# Binding the loops and strand of ThiS with an antibody

How does an antibody grip a surface where small hydrophobic side chains lie among serines, charged groups and exposed backbone? It has to cover the nonpolar parts while leaving the polar ones in reach of water or a hydrogen-bonding partner. That is the problem at this site on thiamine biosynthesis protein ThiS, from a Euryarchaeota archaeon.

Target sequence: MQVTLLSNGDEISVELDNGSTVRQVLDLAKIHPSTVIVSYEDTVLPHSTILNGDIKLDITIVSSGG

Starting antibody Fv, heavy and light variable domains: VH: EVQLVQSGAEVKKPGSSVKVSCKASGGSFRRSIFSWVRQAPGQGLEWMGVIIVILDKTNYAQKFQGRVTITADESTSTAYMELSSLRSEDTAVYYCARADVSDFVFFSWGQGTLVTVSS VL: NFMLTQPHSVSESPGKTVTISCTRSSGSIVDTDVQWYQQRPGSAPTTVIYENNKRASGVPDRFSGSIDSSSNSASLTISGLKTEDEADYYCQSLDIKNLQWVFGGGTKLTVL

A model of the two together, with the target as the first chain:
């Protein structure tokens, strides 16, 4: 599956097997999990969320300390 | 580790409102997800609602929609739950619980606040 | 929307193994994670298992969690039972689409 990460007009796409997690997407994209919130169509997703198919995810950048 | 300290027990009359506070220390308040969960005497845990602080996004269980308001005050690192139109069936211990936005796991629980509704 | 169903009570002798079930009514148990909470009498809940099978910090390794897609259920297993394990246990899962936290009805564990 192709997962596209959207952040403030920027895009990063990664290719993973179906059944991979949001955390695995972030790892492949070289994004530290502590720095982002991930959502899909206004739904905030835990990083453990399983993805099954091509999807575009929104990333909100946050500092690890707040 | 995030620690949660709740306000003290309250005795309320039917038809009134209660506002329970939950002060967080440690961690990042803005990264917090606060849930409110109540437990009537001898009963199980009942989820009431949630706030995702950084998004200012709330959601409530259908049973409490229209009666519950959950808020957060970043300047005091305190989450609040207000329940209106109180009835005797609202007598319960009210817990706050905190998770981080990355995992949504409630590793921190407040000590609970007993709210007694009686005439 | 889905429900999580637990047995009302379970009991077992010290040193033995107990399993507490948590069955999801609709949708698949694999769609989102299952957490397990322990609540001793008069105390707030504490997290013992998260993300289906991970132990929270300080939780003994005799506590384990699992999920089974064929029965659409999660299980909390406690081996080498001790009297201090006597508590109420709740499973919980997240309905991500509706942003609803779903709790099981709770299971009272008695250690005889």
């Amino acid at each position: 599956m192709q997962v596209t990460l959207l952040s403030n007009g920027d895009e990063i796409s990664v290719e993973l097997d179906n059944g991979s997690t949001v955390r695995q997407v972030l790892d492949l994209a070289k994004i530290h999990p502590s720095t982002v919130i991930v959502s899909y169509e206004d739904t905030v997703l835990p990083h453990s969320t399983i993805l099954n198919g091509d999807i575009k995810l929104d990333i909100t950048i946050v500092s690890s300390g707040g | 580790e995030v620690q949660l300290v709740q306000s003290g027990a309250e005795v309320k009359k039917p038809g009134s409102s209660v506002k329970v506070s939950c002060k967080a220390s440690g961690g990042s308040f803005r990264r917090s997800i606060f849930s409110w969960v109540r437990q009537a005497p001898g009963q199980g845990l009942e989820w009431m609602g949630v706030i995702i602080v950084i998004l200012d996004k709330t959601n409530y269980a259908q049973k409490f929609q229209g009666r519950v308001t959950i808020t957060a005050d970043e300047s005091t690192s305190t989450a609040y739950m207000e329940l209106s139109s109180l009835r005797s069936e609202d007598t319960a211990v009210y817990y706050c619980a905190r998770a981080d936005v990355s995992d949504f796991v409630f590793f921190s629980w407040g000590q609970g606040t007993l709210v007694t509704v009686s005439s | 929307n889905f429900m999580l169903t637990q047995p009302h009570s379970v009991s077992e002798s010290p040193g033995k193994t107990v399993t507490i079930s948590c069955t999801r009514s609709s949708g698949s148990i694999v769609d989102t994670d299952v957490q397990w909470y322990q609540q001793r009498p008069g105390s707030a809940p504490t997290t013992v298992i998260y993300e289906n099978n991970k132990r929270a910090s300080g939780v003994p390794d005799r506590f384990s969690g699992s999920i089974d897609s064929s029965s659409n259920s999660a299980s909390l297993t406690i081996s080498g039972l001790k009297t201090e394990d006597e508590a109420d246990y709740y499973c919980q899962s997240l309905d991500i689409k509706n942003l609803q936290w779903v709790f099981g009805g709770g299971t009272k564990l008695t250690v005889l």

All structures and binding effects here come from computation, not experiment. Numbering is sequential along each chain. Each design mutates the baseline, meaning the best design so far.

## CDR-H3 and CDR-H1

Heavy F104 rests against target V44, L45 and P46. Would heavy F104W strengthen the grip on the target?

No, the predicted grip weakens, and the baseline stays. No reliable pose emerges, but the larger indole may fit poorly where a phenyl ring sits.

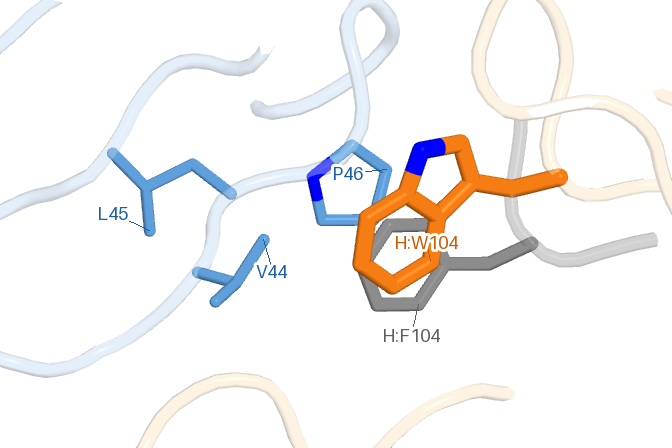
Heavy F104W beside target V44, L45 and P46, with the old side chain gray, the new one orange and target residues blue. Dashes in these pictures mark polar contacts in a single prediction; a bond that most other predictions lack is treated as absent in the text.

Heavy R31 hydrogen-bonds to the backbone of target S34 and leans on target V62, while heavy F104 covers target V44 to P46. How does heavy R31W + heavy F104V change binding?

It sharply erodes predicted binding and is dropped. The complex cannot be placed with confidence. Losing arginine's polar tip or shrinking the phenylalanine could each be responsible.

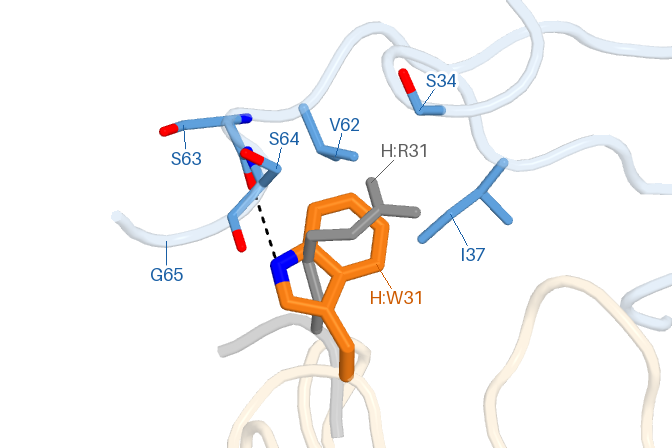
Heavy R31W with target S34, I37 and V62 to G65.

Heavy R31Q + heavy F104I replaces the same backbone-bonding arginine and the same ring over target V44 to P46. What does it do to affinity?

It greatly reduces predicted affinity, so both original residues stay. The pose is again uncertain. Keeping one position polar and the other hydrophobic is apparently not enough, perhaps because reach and shape also matter.

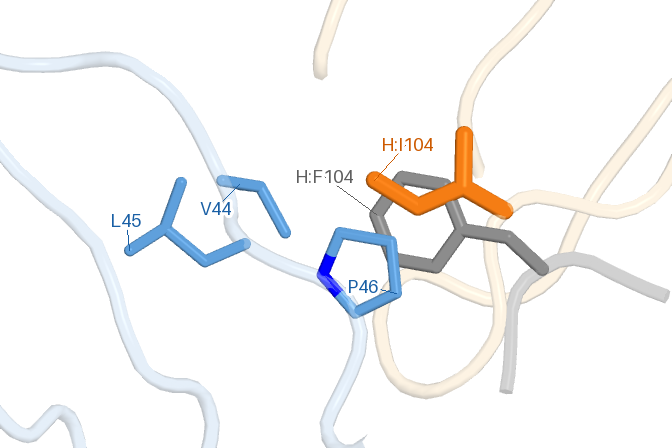
Heavy F104I with target V44, L45 and P46.

## CDR-H2, CDR-H3 and the light-chain loops

Heavy I54 touches target I37 and V62, while light T32 has no lasting target contact. Is heavy I54T + light T32S a stronger binder than the baseline, or a weaker one?

A stronger one, by prediction, and both mutations enter the baseline. Heavy T54 keeps target I37, and light S32 still makes no steady contact. Heavy R31 now packs against target S34, and heavy L55 against target I37. The smaller threonine may let its neighbors settle closer, though neither mutation is tested alone.

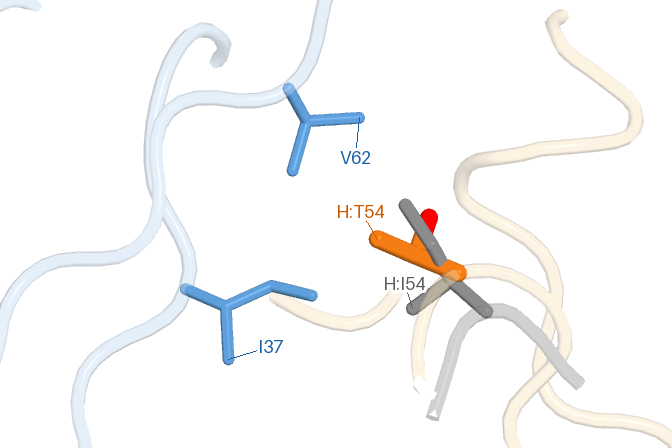
Heavy I54T with target I37 and V62.

Light I96 meets target P46, part of the stretch under heavy F104. Is binding lower or higher after heavy F104I + light I96Y?

Computed binding is much lower, and the pair is discarded. With no dependable pose, one can only infer that removing one ring and adding another spoils the fit around the target's proline.

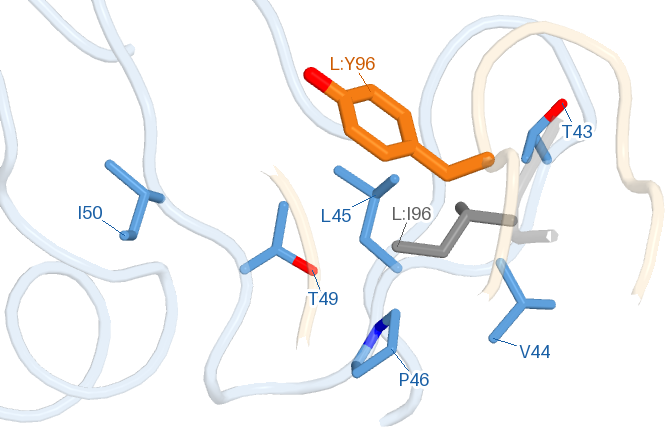
Light I96Y with target T43 to P46, T49 and I50.

Light D33 hydrogen-bonds to target S48. Could light D33P give the binder a tighter hold?

No, the modelled hold stays similar, and the baseline is unchanged. Proline only grazes target S48. The lost hydrogen bond may be worth little overall, since a carboxylate pays a price for leaving water.

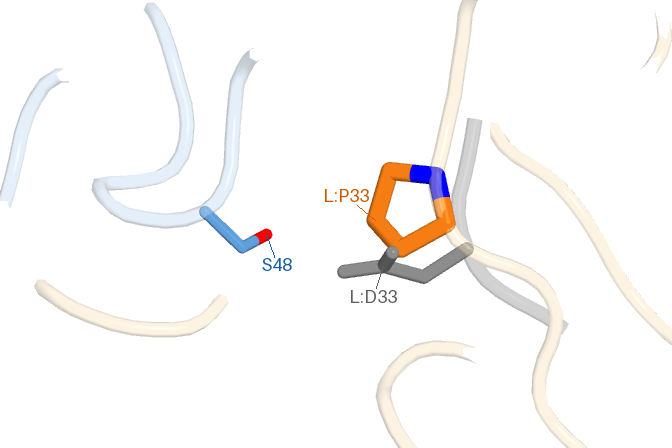
Light D33P with target S48.

Heavy V101 lies against target I37, and light I96 against target P46. Would heavy V101K + light I96Y strengthen the grip?

No, the predicted grip is far weaker, and neither mutation is kept. The binding geometry is unresolved. Lysine may bring charge to a nonpolar contact, and tyrosine may crowd the proline, but their effects cannot be separated.

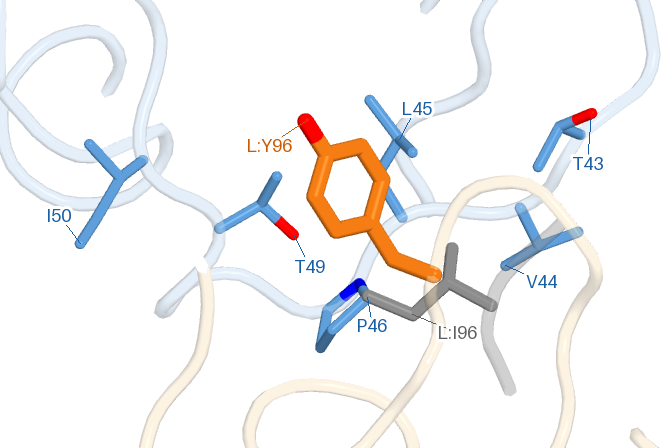
Light I96Y near target V44, P46, T49 and their neighbors.

Heavy L55 also contacts target I37. How does heavy L55K change binding?

It leaves predicted binding about as is, so leucine remains. Lysine brushes target S39, V44 and T60, and heavy R31 loses its packing with target V62. This position probably lies near enough to solvent to tolerate a charge.

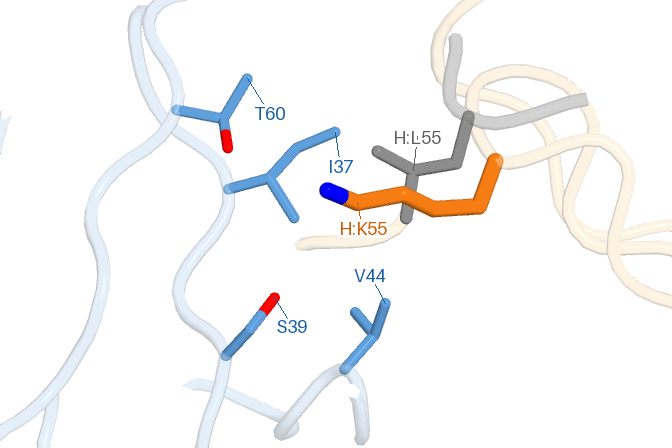
Heavy L55K with target I37, S39, V44 and T60.

Light D33 still holds its hydrogen bond to target S48. What does light D33S do to affinity?

It raises computed affinity and joins the baseline. Serine only skims target S48, and heavy R31 no longer packs against target V62, so the contacts do not explain the gain. Proline also removes the charge, without benefit, which suggests that serine's polarity or freer backbone matters.

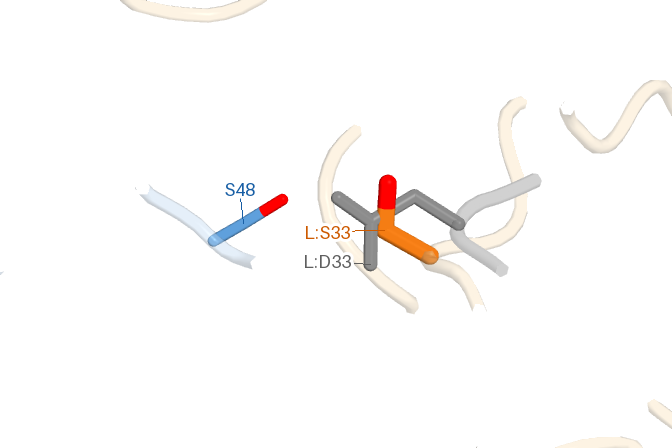
Light D33S with target S48.

In this baseline, heavy T54 touches target I37 and V62, and light V30 just reaches target I50. Which better describes heavy T54L + light V30I: a stronger binder or a weaker one?

Neither; it is predicted to bind about equally and is not adopted. Both new residues keep the old contacts, while heavy I52 loses target V44. Added hydrophobic bulk seems to bring no net benefit.

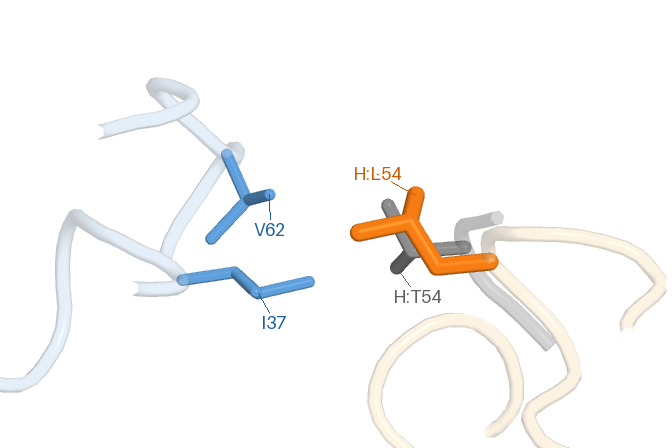
Heavy T54L with target I37 and V62.

## The heavy-chain arginines and CDR-H3

Heavy R31 packs against target S34 and hydrogen-bonds to its backbone. Is binding lower or higher after heavy R31Y?

Lower, in the model, so arginine stays. Tyrosine rests on target V62 and gives up target S34. New contacts, from heavy R30 to target V62, heavy K57 to target V44 and the backbone of heavy S102 to target H47, do not make up the loss. Arginine's flexible reach and hydrogen-bond donors likely suit exposed backbone better than a rigid ring does.

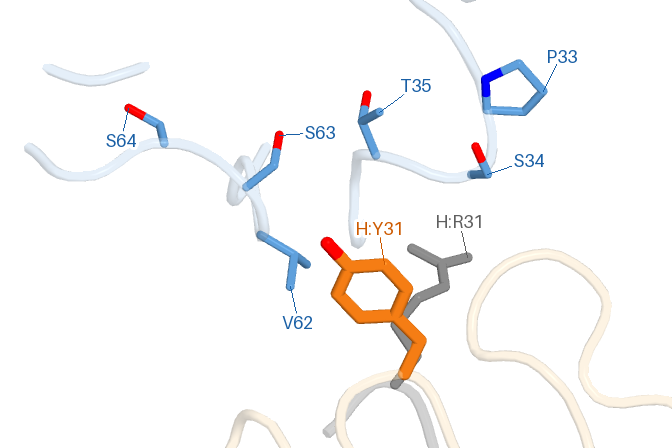
Heavy R31Y with target P33 to T35 and V62 to S64.

Heavy R30 makes glancing contact with target S63, and heavy F104 covers target V44 to P46. Could heavy R30Y + heavy F104P tighten the hold?

No, the expected hold is much looser, and the pair is set aside. There is no trustworthy pose. Proline removes the aromatic ring and may distort CDR-H3, although the tyrosine could contribute too.

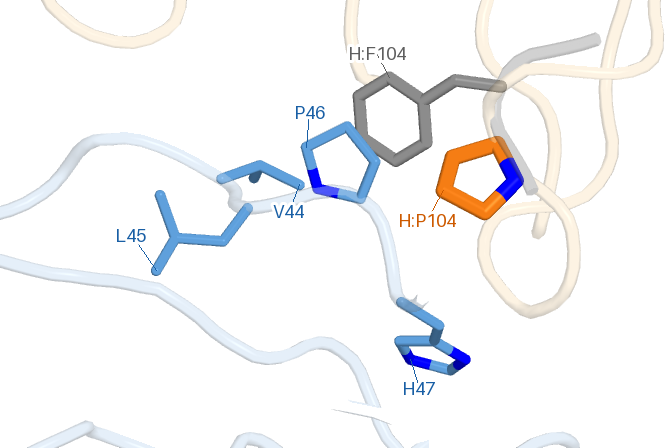
Heavy F104P with target V44, L45, P46 and H47.

## The light-chain rim

Light S33 faintly contacts target S48, as light K97 does target T43. Would light S33Y + light K97Y strengthen the grip?

No, it greatly weakens the predicted grip, and the baseline stands. The model finds no convincing arrangement. One or both rings may need more room than these positions offer.

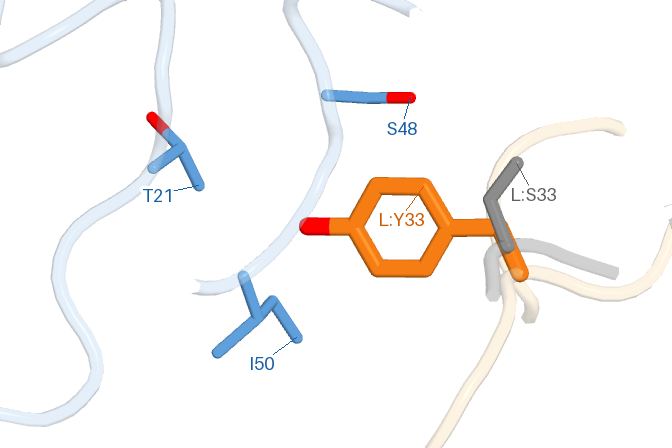
Light S33Y with target T21, S48 and I50.

Light V30 grazes target I50, and light A56 has no consistent target contact. How does light V30R + light A56P change binding?

It boosts predicted binding, and both mutations are carried forward. Arginine still only grazes target I50 and proline gains no steady partner, so the contacts leave the result unexplained. Proline might stiffen its loop, but neither mutation can be credited alone.

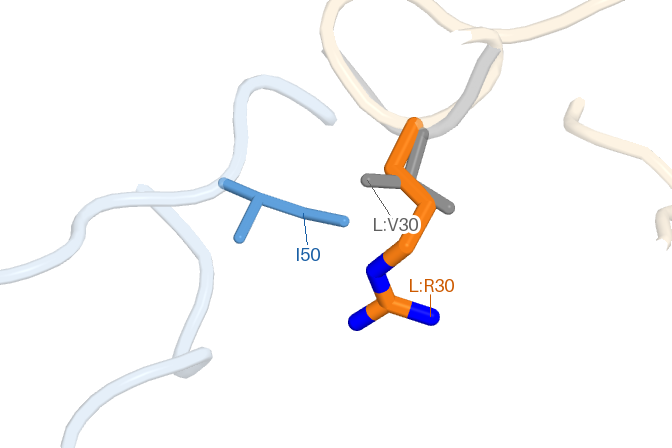
Light V30R with target I50.

Light W101, in CDR-L3, has no persistent contact with the target. What does light W101Y do to affinity?

It raises predicted affinity greatly and enters the baseline. Tyrosine makes no steady target contact either, yet the heavy chain's contacts shift. Heavy S28 settles against target S64, and heavy R31 gains hydrogen bonds to the backbone of target P33 and V62. Heavy T54 and L55 release target I37, and heavy F104 releases target L45. The smaller ring may change how the two antibody domains fit together, bringing CDR-H1 closer to the target.

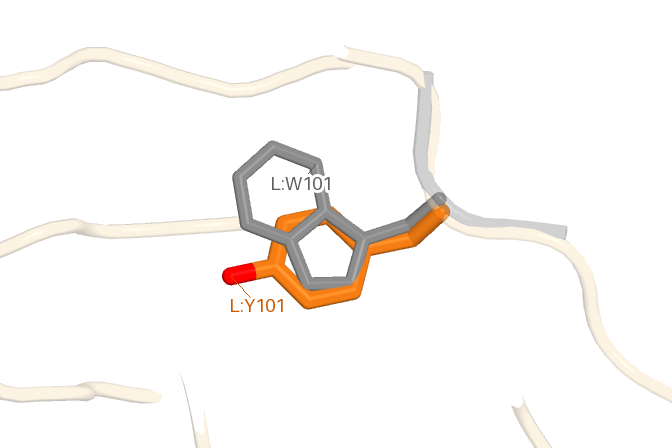
Light W101Y, with no target residue close enough to be drawn.

## The whole interface

The best design carries heavy I54T with light V30R + T32S + D33S + A56P + W101Y, and it is predicted to bind far better than the start.

Final sequence: VH: EVQLVQSGAEVKKPGSSVKVSCKASGGSFRRSIFSWVRQAPGQGLEWMGVIIVTLDKTNYAQKFQGRVTITADESTSTAYMELSSLRSEDTAVYYCARADVSDFVFFSWGQGTLVTVSS VL: NFMLTQPHSVSESPGKTVTISCTRSSGSIRDSSVQWYQQRPGSAPTTVIYENNKRPSGVPDRFSGSIDSSSNSASLTISGLKTEDEADYYCQSLDIKNLQYVFGGGTKLTVL

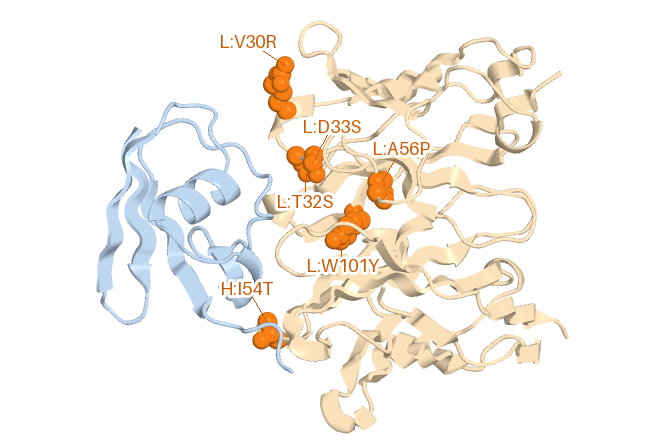
The final complex, with the target pale blue, the binder pale orange and side chains that differ from the start as orange spheres.

The predictions favor phenylalanine at heavy 104, over target V44 and P46, and arginine at heavy 31, bonding to the backbone of target P33, S34, V36 and V62. Aliphatic side chains complete the nonpolar contact: heavy I52 on target V44, heavy V101 on target I37, and light L94 and I96 on target P46. The model also has heavy S28, K57 and S102 bonding to target backbone and light E51 forming a salt bridge with target R23, though no mutation tests these.

Around that center, the predictions favor small polar residues, namely serine at light 33 and, less certainly, threonine at heavy 54. They strongly prefer tyrosine to tryptophan at light 101, so positions without direct contact deserve attention. They disfavor replacing heavy F104 or R31. On the weaker evidence of paired mutations, they also argue against lysine at heavy 101 and bulky tyrosines at light 33, 96 and 97.